A glycine in a surface loop is the most distinctive residue of this site on a MarR family DNA-binding transcriptional regulator. Having no side chain, it lets a binder come right up to the backbone, between helices bearing charged and nonpolar residues.

Target sequence: MNTRRETSTNSDRLQALAEFRYVLRRFLHFSEKAAARVGVAPQQHQLLLQVAGRPAGEPATVGYLAERLSLRHHSVVELSDRCVEAGLLVREPDPRDRRAVLLRLTPEGLRMLEELSDDHTRELHELGPQMIEALGRLVR

Starting binder, a 116-residue nanobody: QVQLVESGGGLVQPRGSLRLSCAASGFTFSDYRMSWYRQAPGKEREMVSTIFLSGSGTNYSDSVKGRFTISRDNAKNTVYLHMNSLKPEDTAVYYCNAARYSDSPWGQGTQVTVSS

Every verdict on binding comes from a prediction, and the structures too are computed rather than measured. Numbering is sequential along each chain, not by an antibody scheme.

At the start, binder M47, T50 and N59 meet that glycine, target G39. In CDR2, F52 rests on target A86, L88 and E108, while binder R33, D62 and K65 form salt bridges with target E115, R82 and E85, respectively. Each round alters the parent sequence, meaning the best design so far.

## Round 1: position 101

Does Y101->G gain or lose predicted affinity? It gains affinity.

This CDR3 tyrosine lies against target E115 and hydrogen-bonds to it through the backbone. Glycine gives up the packing but keeps the bond, and binder Y37 gains a hydrogen bond to the backbone of target R37. The bulky ring may fit poorly here. G101 is carried forward.

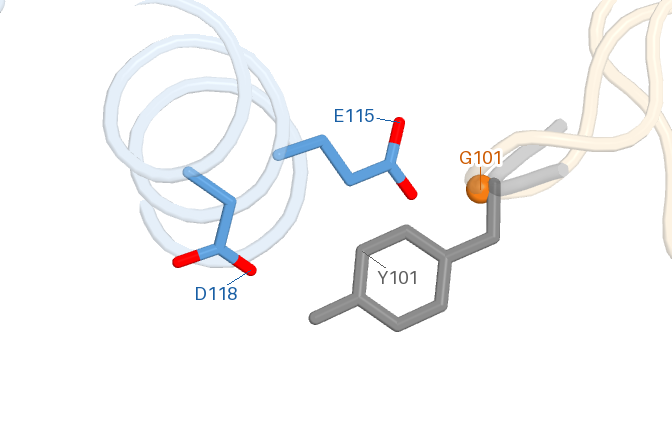
Y101->G near target E115 and D118, with the old side chain gray, the new residue orange and target residues blue. Only one of the repeated predictions is pictured each time, with dashes for its possible hydrogen bonds; only those that persist from model to model count as bonds in the text.

## Round 2: positions 35, 50 and 57

Is S35->R + T50->I + G57->D an improvement? No, it is a large predicted regression.

In the parent sequence, S35 has no steady contact, T50 sits against target G39, and G57 grazes target E85, A86 and G87. The variant cannot be placed reliably on the target. An aspartate near E85 might be repelled, but any of the three could be responsible.

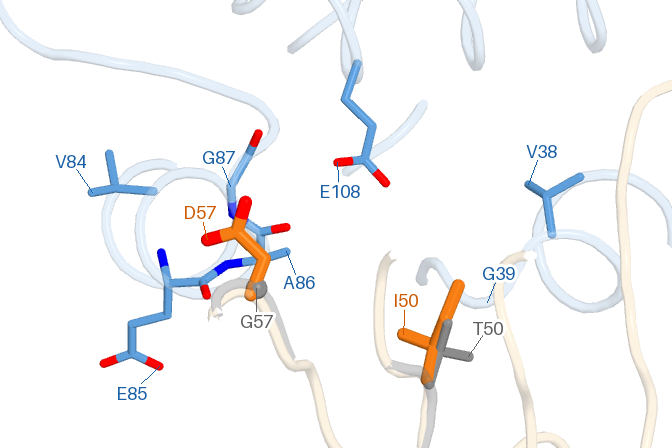
G57->D and T50->I laid onto the parent's pose, near target G39, E85, A86 and G87.

## Round 3: position 58

Does T58->S improve binding? No, it is predicted to be roughly neutral.

Binder T58 forms backbone-to-backbone hydrogen bonds with target E85 and A86. Serine, a methyl group smaller, only brushes them, yet the looser contact has no clear cost. The parent sequence keeps threonine.

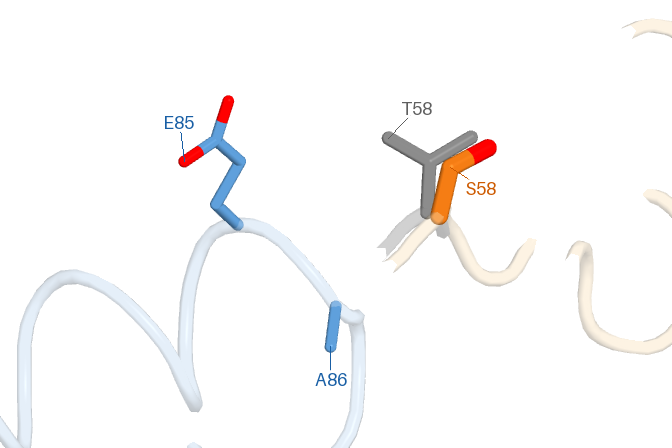
T58->S beside target E85 and A86.

## Round 4: positions 52, 53 and 101

Will the target be bound less tightly after F52->A + L53->N + G101->Y? Yes, far less tightly, by prediction.

Alanine removes the ring covering target A86, L88 and E108, asparagine replaces a leucine lying against target E108, and tyrosine undoes round 1. No trustworthy complex emerges. Lost nonpolar packing in CDR2 is a plausible cause, though it is not isolated.

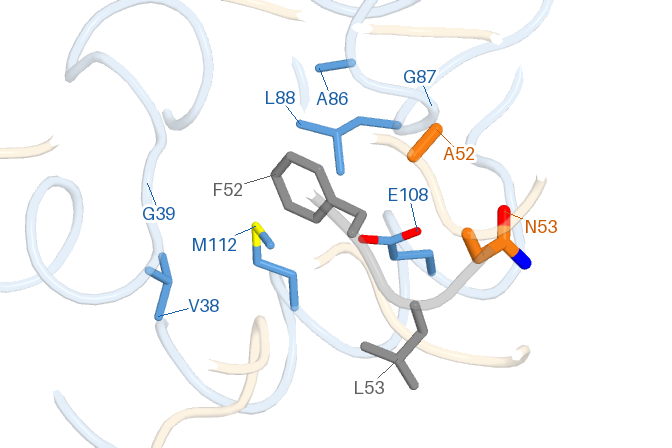
F52->A and L53->N near target A86, L88, E108 and M112.

## Round 5: positions 52, 58 and 59

Would you say F52->Y + T58->S + N59->K gains or loses affinity? It loses a great deal of predicted affinity.

Binder N59 hydrogen-bonds to target Q44 and the G39 backbone, a job the longer, charged lysine may be unable to do. Tyrosine adds a hydroxyl to a ring beside nonpolar residues. The variant's placement is uncertain, but since T58->S alone is neutral, suspicion falls on these two.

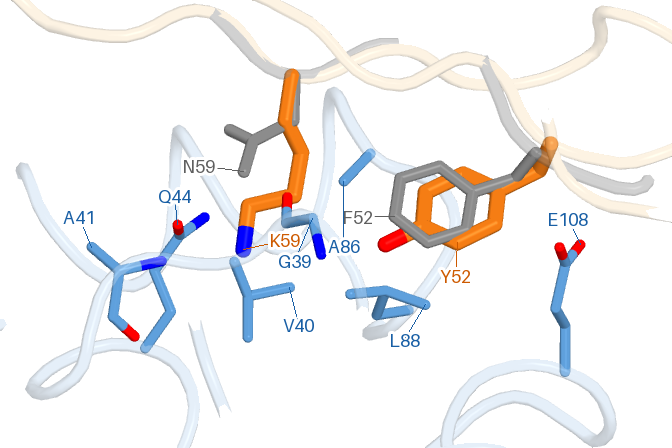
F52->Y and N59->K laid onto the parent's pose, near target G39, Q44, A86 and L88.

## Round 6: positions 55, 97 and 103

Does G55->N + N97->Q + D103->E represent an improvement? Yes, predicted binding improves.

Binder positions 55 and 103 have no steady target contact before or after, and position 97 only skims target R37 either way. Binder G101 even loses its backbone bond to target E115. The contacts do not explain the gain, and all three substitutions go forward together.

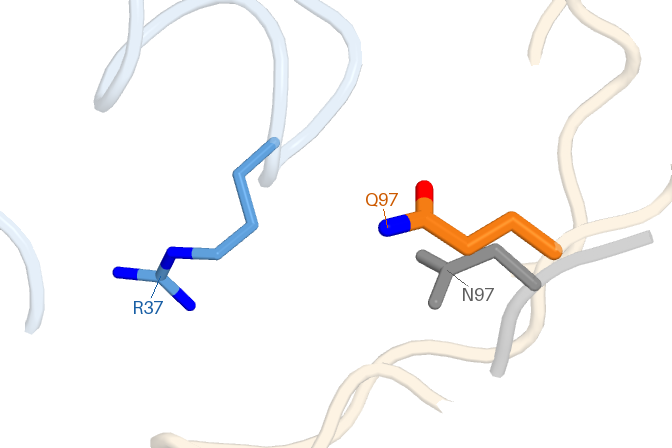
N97->Q beside target R37.

## Round 7: position 101

Does G101->D improve binding? No, it makes predicted binding far worse.

In the current parent sequence, the G101 backbone hydrogen-bonds to target R37. With aspartate it bonds to target E115 instead, and the two acidic side chains lie close together. Repulsion between them is the likely cost, and glycine stays.

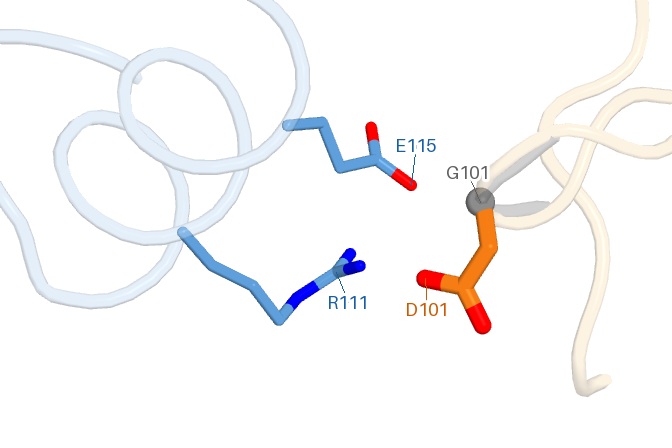
G101->D near target R111 and E115.

## Round 8: position 104

Will the target be held less tightly after S104->N? No, about equally tightly in the model.

Binder S104 leans on target R37, whereas asparagine hardly reaches it. Meanwhile binder R33 picks up packing against target V38, so the changes may offset each other. The substitution is not kept.

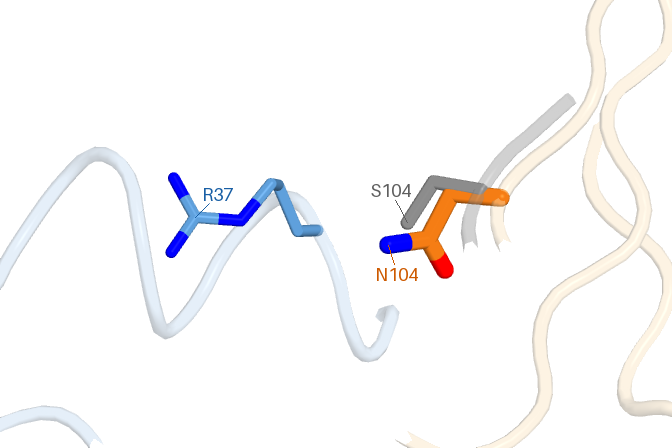
S104->N beside target R37.

## Round 9: position 101

Can you tell whether G101->V loses or gains affinity? It gains predicted affinity, by a wide margin.

Valine keeps the backbone bond to target R37 and adds packing against target E115, L116 and D119. Elsewhere, binder A99 settles on target V38, binder R100 pairs backbones with target R37, and binder F52 reaches target G39.

A compact nonpolar side chain can cover the leucine and the carbon stems of the acids without adding charge. Its branching may also steady a loop that glycine leaves flexible. V101 joins the parent sequence.

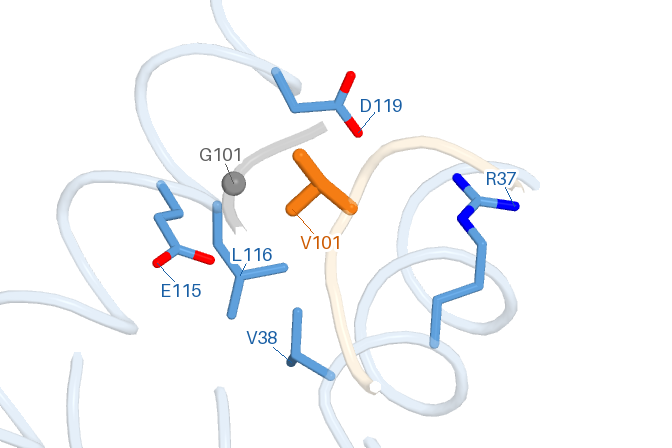
G101->V, with the old binder laid onto the new pose, near target R37, V38, E115, L116 and D119.

## Round 10: positions 53, 54 and 58

Is L53->F + S54->R + T58->S an improvement? No, it is a predicted regression.

Binder F53 still touches target E108 but lacks leucine's backbone bond to it, and binder F52 loses its packing on target G39 and E108. R54 finds no steady partner, where serine had grazed E108. Binder S58 keeps the backbone bond with target E85, and binder V101 gains one to target E115. A weaker grip around E108 may explain the decline, and the variant is dropped.

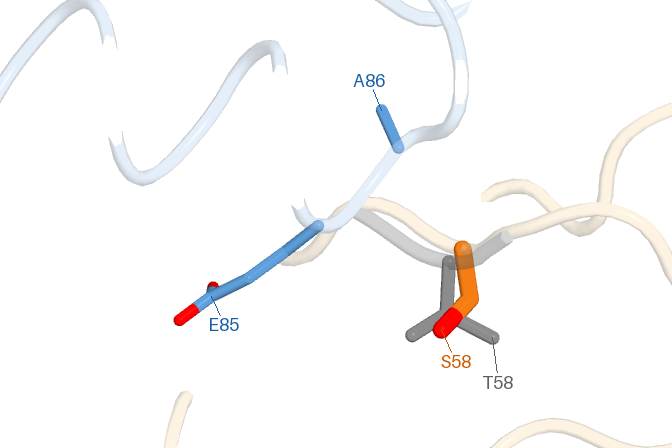
T58->S beside target E85 and A86.

## Round 11: position 99

Does A99->D improve binding? No, computed binding becomes far worse.

Binder A99 sits against target V38, one small nonpolar group on another. With aspartate, no dependable arrangement is found. Pressing a larger, charged group against valine probably strips it of water without offering a partner. Alanine stays.

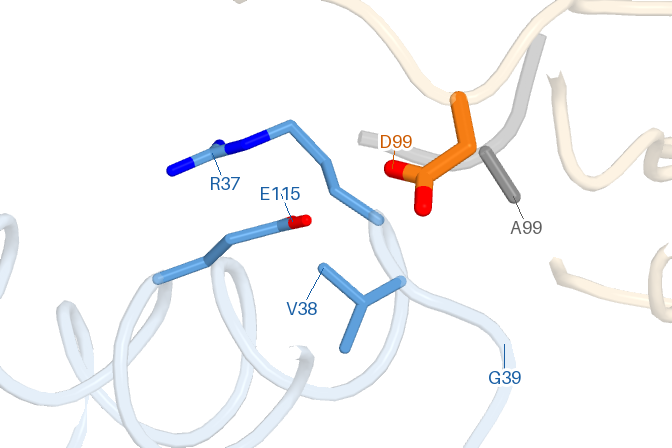
A99->D laid onto the parent's pose, near target R37, V38, G39 and E115.

## Round 12: position 101

Will the target be bound less tightly after V101->R? Yes, it is expected to be bound far less tightly.

Arginine forms a salt bridge with target D118, and meets target E115 through packing and a backbone bond. But valine's contacts with target R37, L116 and D119 vanish, as do those that binder F52, A99 and R100 gained in round 9. An opposite charge apparently cannot make up for that close fit, so valine stays.

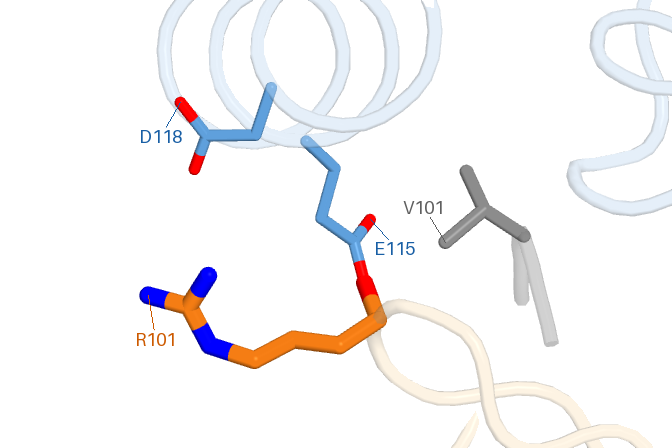
V101->R, with the old binder laid onto the new pose, near target E115 and D118.

## Round 13: positions 35, 53 and 57

Does S35->D + L53->I + G57->D gain or lose affinity? Predicted affinity falls steeply.

Binder S35 and G57 lightly touch target G39 and E85 to G87, respectively, so aspartates may lack room or meet a like charge. Isoleucine shifts the branch point of the side chain lying on target E108. With no reliable model of the complex, the blame cannot be divided.

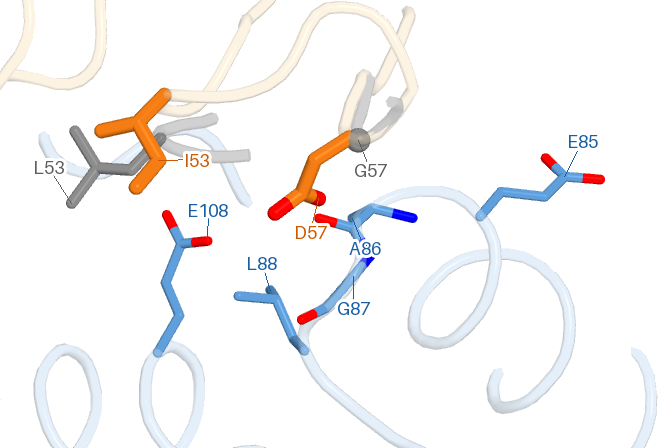
G57->D and L53->I laid onto the parent's pose, near target E85, A86, G87 and E108.

## Round 14: positions 52, 53 and 100

Does F52->L + L53->I + R100->V represent an improvement? No, it is a severe regression in predicted binding.

Binder F52 spans target G39, A86, L88 and E108, a surface leucine may be too small to cover. The other substitutions put branching next to backbones that bond to target E108 and R37. The variant finds no convincing position, so these remain guesses.

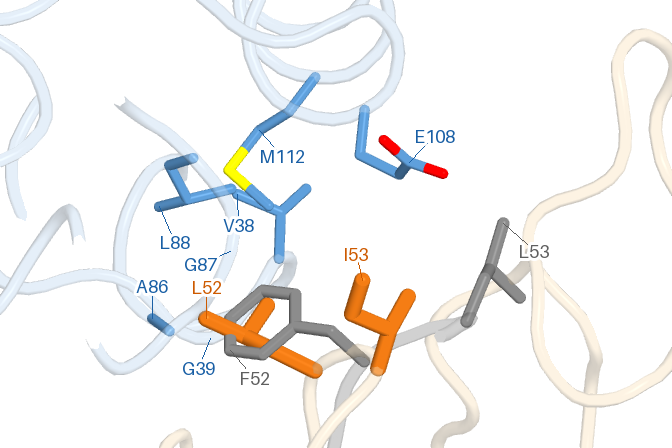
F52->L and L53->I near target G39, A86, L88 and E108.

## Round 15: positions 53, 57 and 101

Does L53->V + G57->N + V101->I improve binding? No, it makes modelled binding far worse.

The side chain against target E108 shrinks, a new one appears near target E85 to G87, and the one facing target L116 grows. How the variant would sit is unresolved, and the result does not show whether I101 alone would be tolerated.

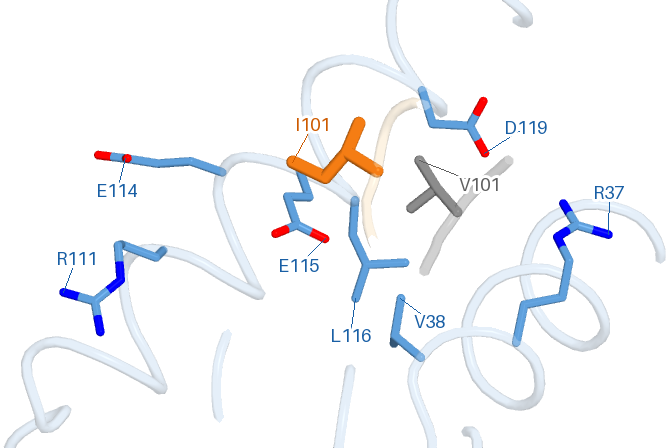
V101->I laid onto the parent's pose, near target R37, E115, L116 and D119.

## What the target wants

The best design is that of round 9, carrying G55->N + N97->Q + Y101->V + D103->E. It is predicted to bind far better than the start, with a confidently modelled interface.

Final sequence: QVQLVESGGGLVQPRGSLRLSCAASGFTFSDYRMSWYRQAPGKEREMVSTIFLSNSGTNYSDSVKGRFTISRDNAKNTVYLHMNSLKPEDTAVYYCQAARVSESPWGQGTQVTVSS

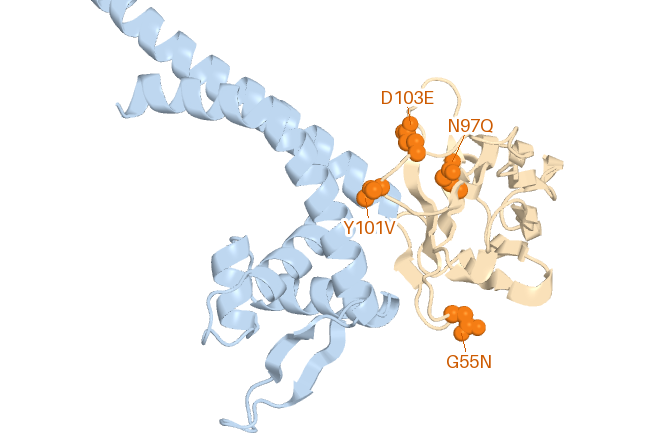
The final complex, with the target pale blue, the binder pale orange and side chains that differ from the start as orange spheres.

The predictions favor compact nonpolar side chains in CDR3: valine at 101 against target E115, L116 and D119, and alanine at 99 against target V38, with the backbones of 100 and 101 bonding to target R37. Single substitutions argue against aspartate at 99 or 101, and against arginine or tyrosine at 101.

In CDR2, they favor keeping the F52 ring over target G39, A86 and L88, leucine at 53 against target E108, small residues at 50 and 57, and the N59 amide beside target G39 and Q44. That evidence is less direct, since it comes from combined substitutions. The salt bridges of binder R33, D62 and K65 persist but are untested, while positions 58 and 104 tolerate modest polar swaps. Above all, the predictions favor close packing and intact backbone hydrogen bonds over new charges in the interface.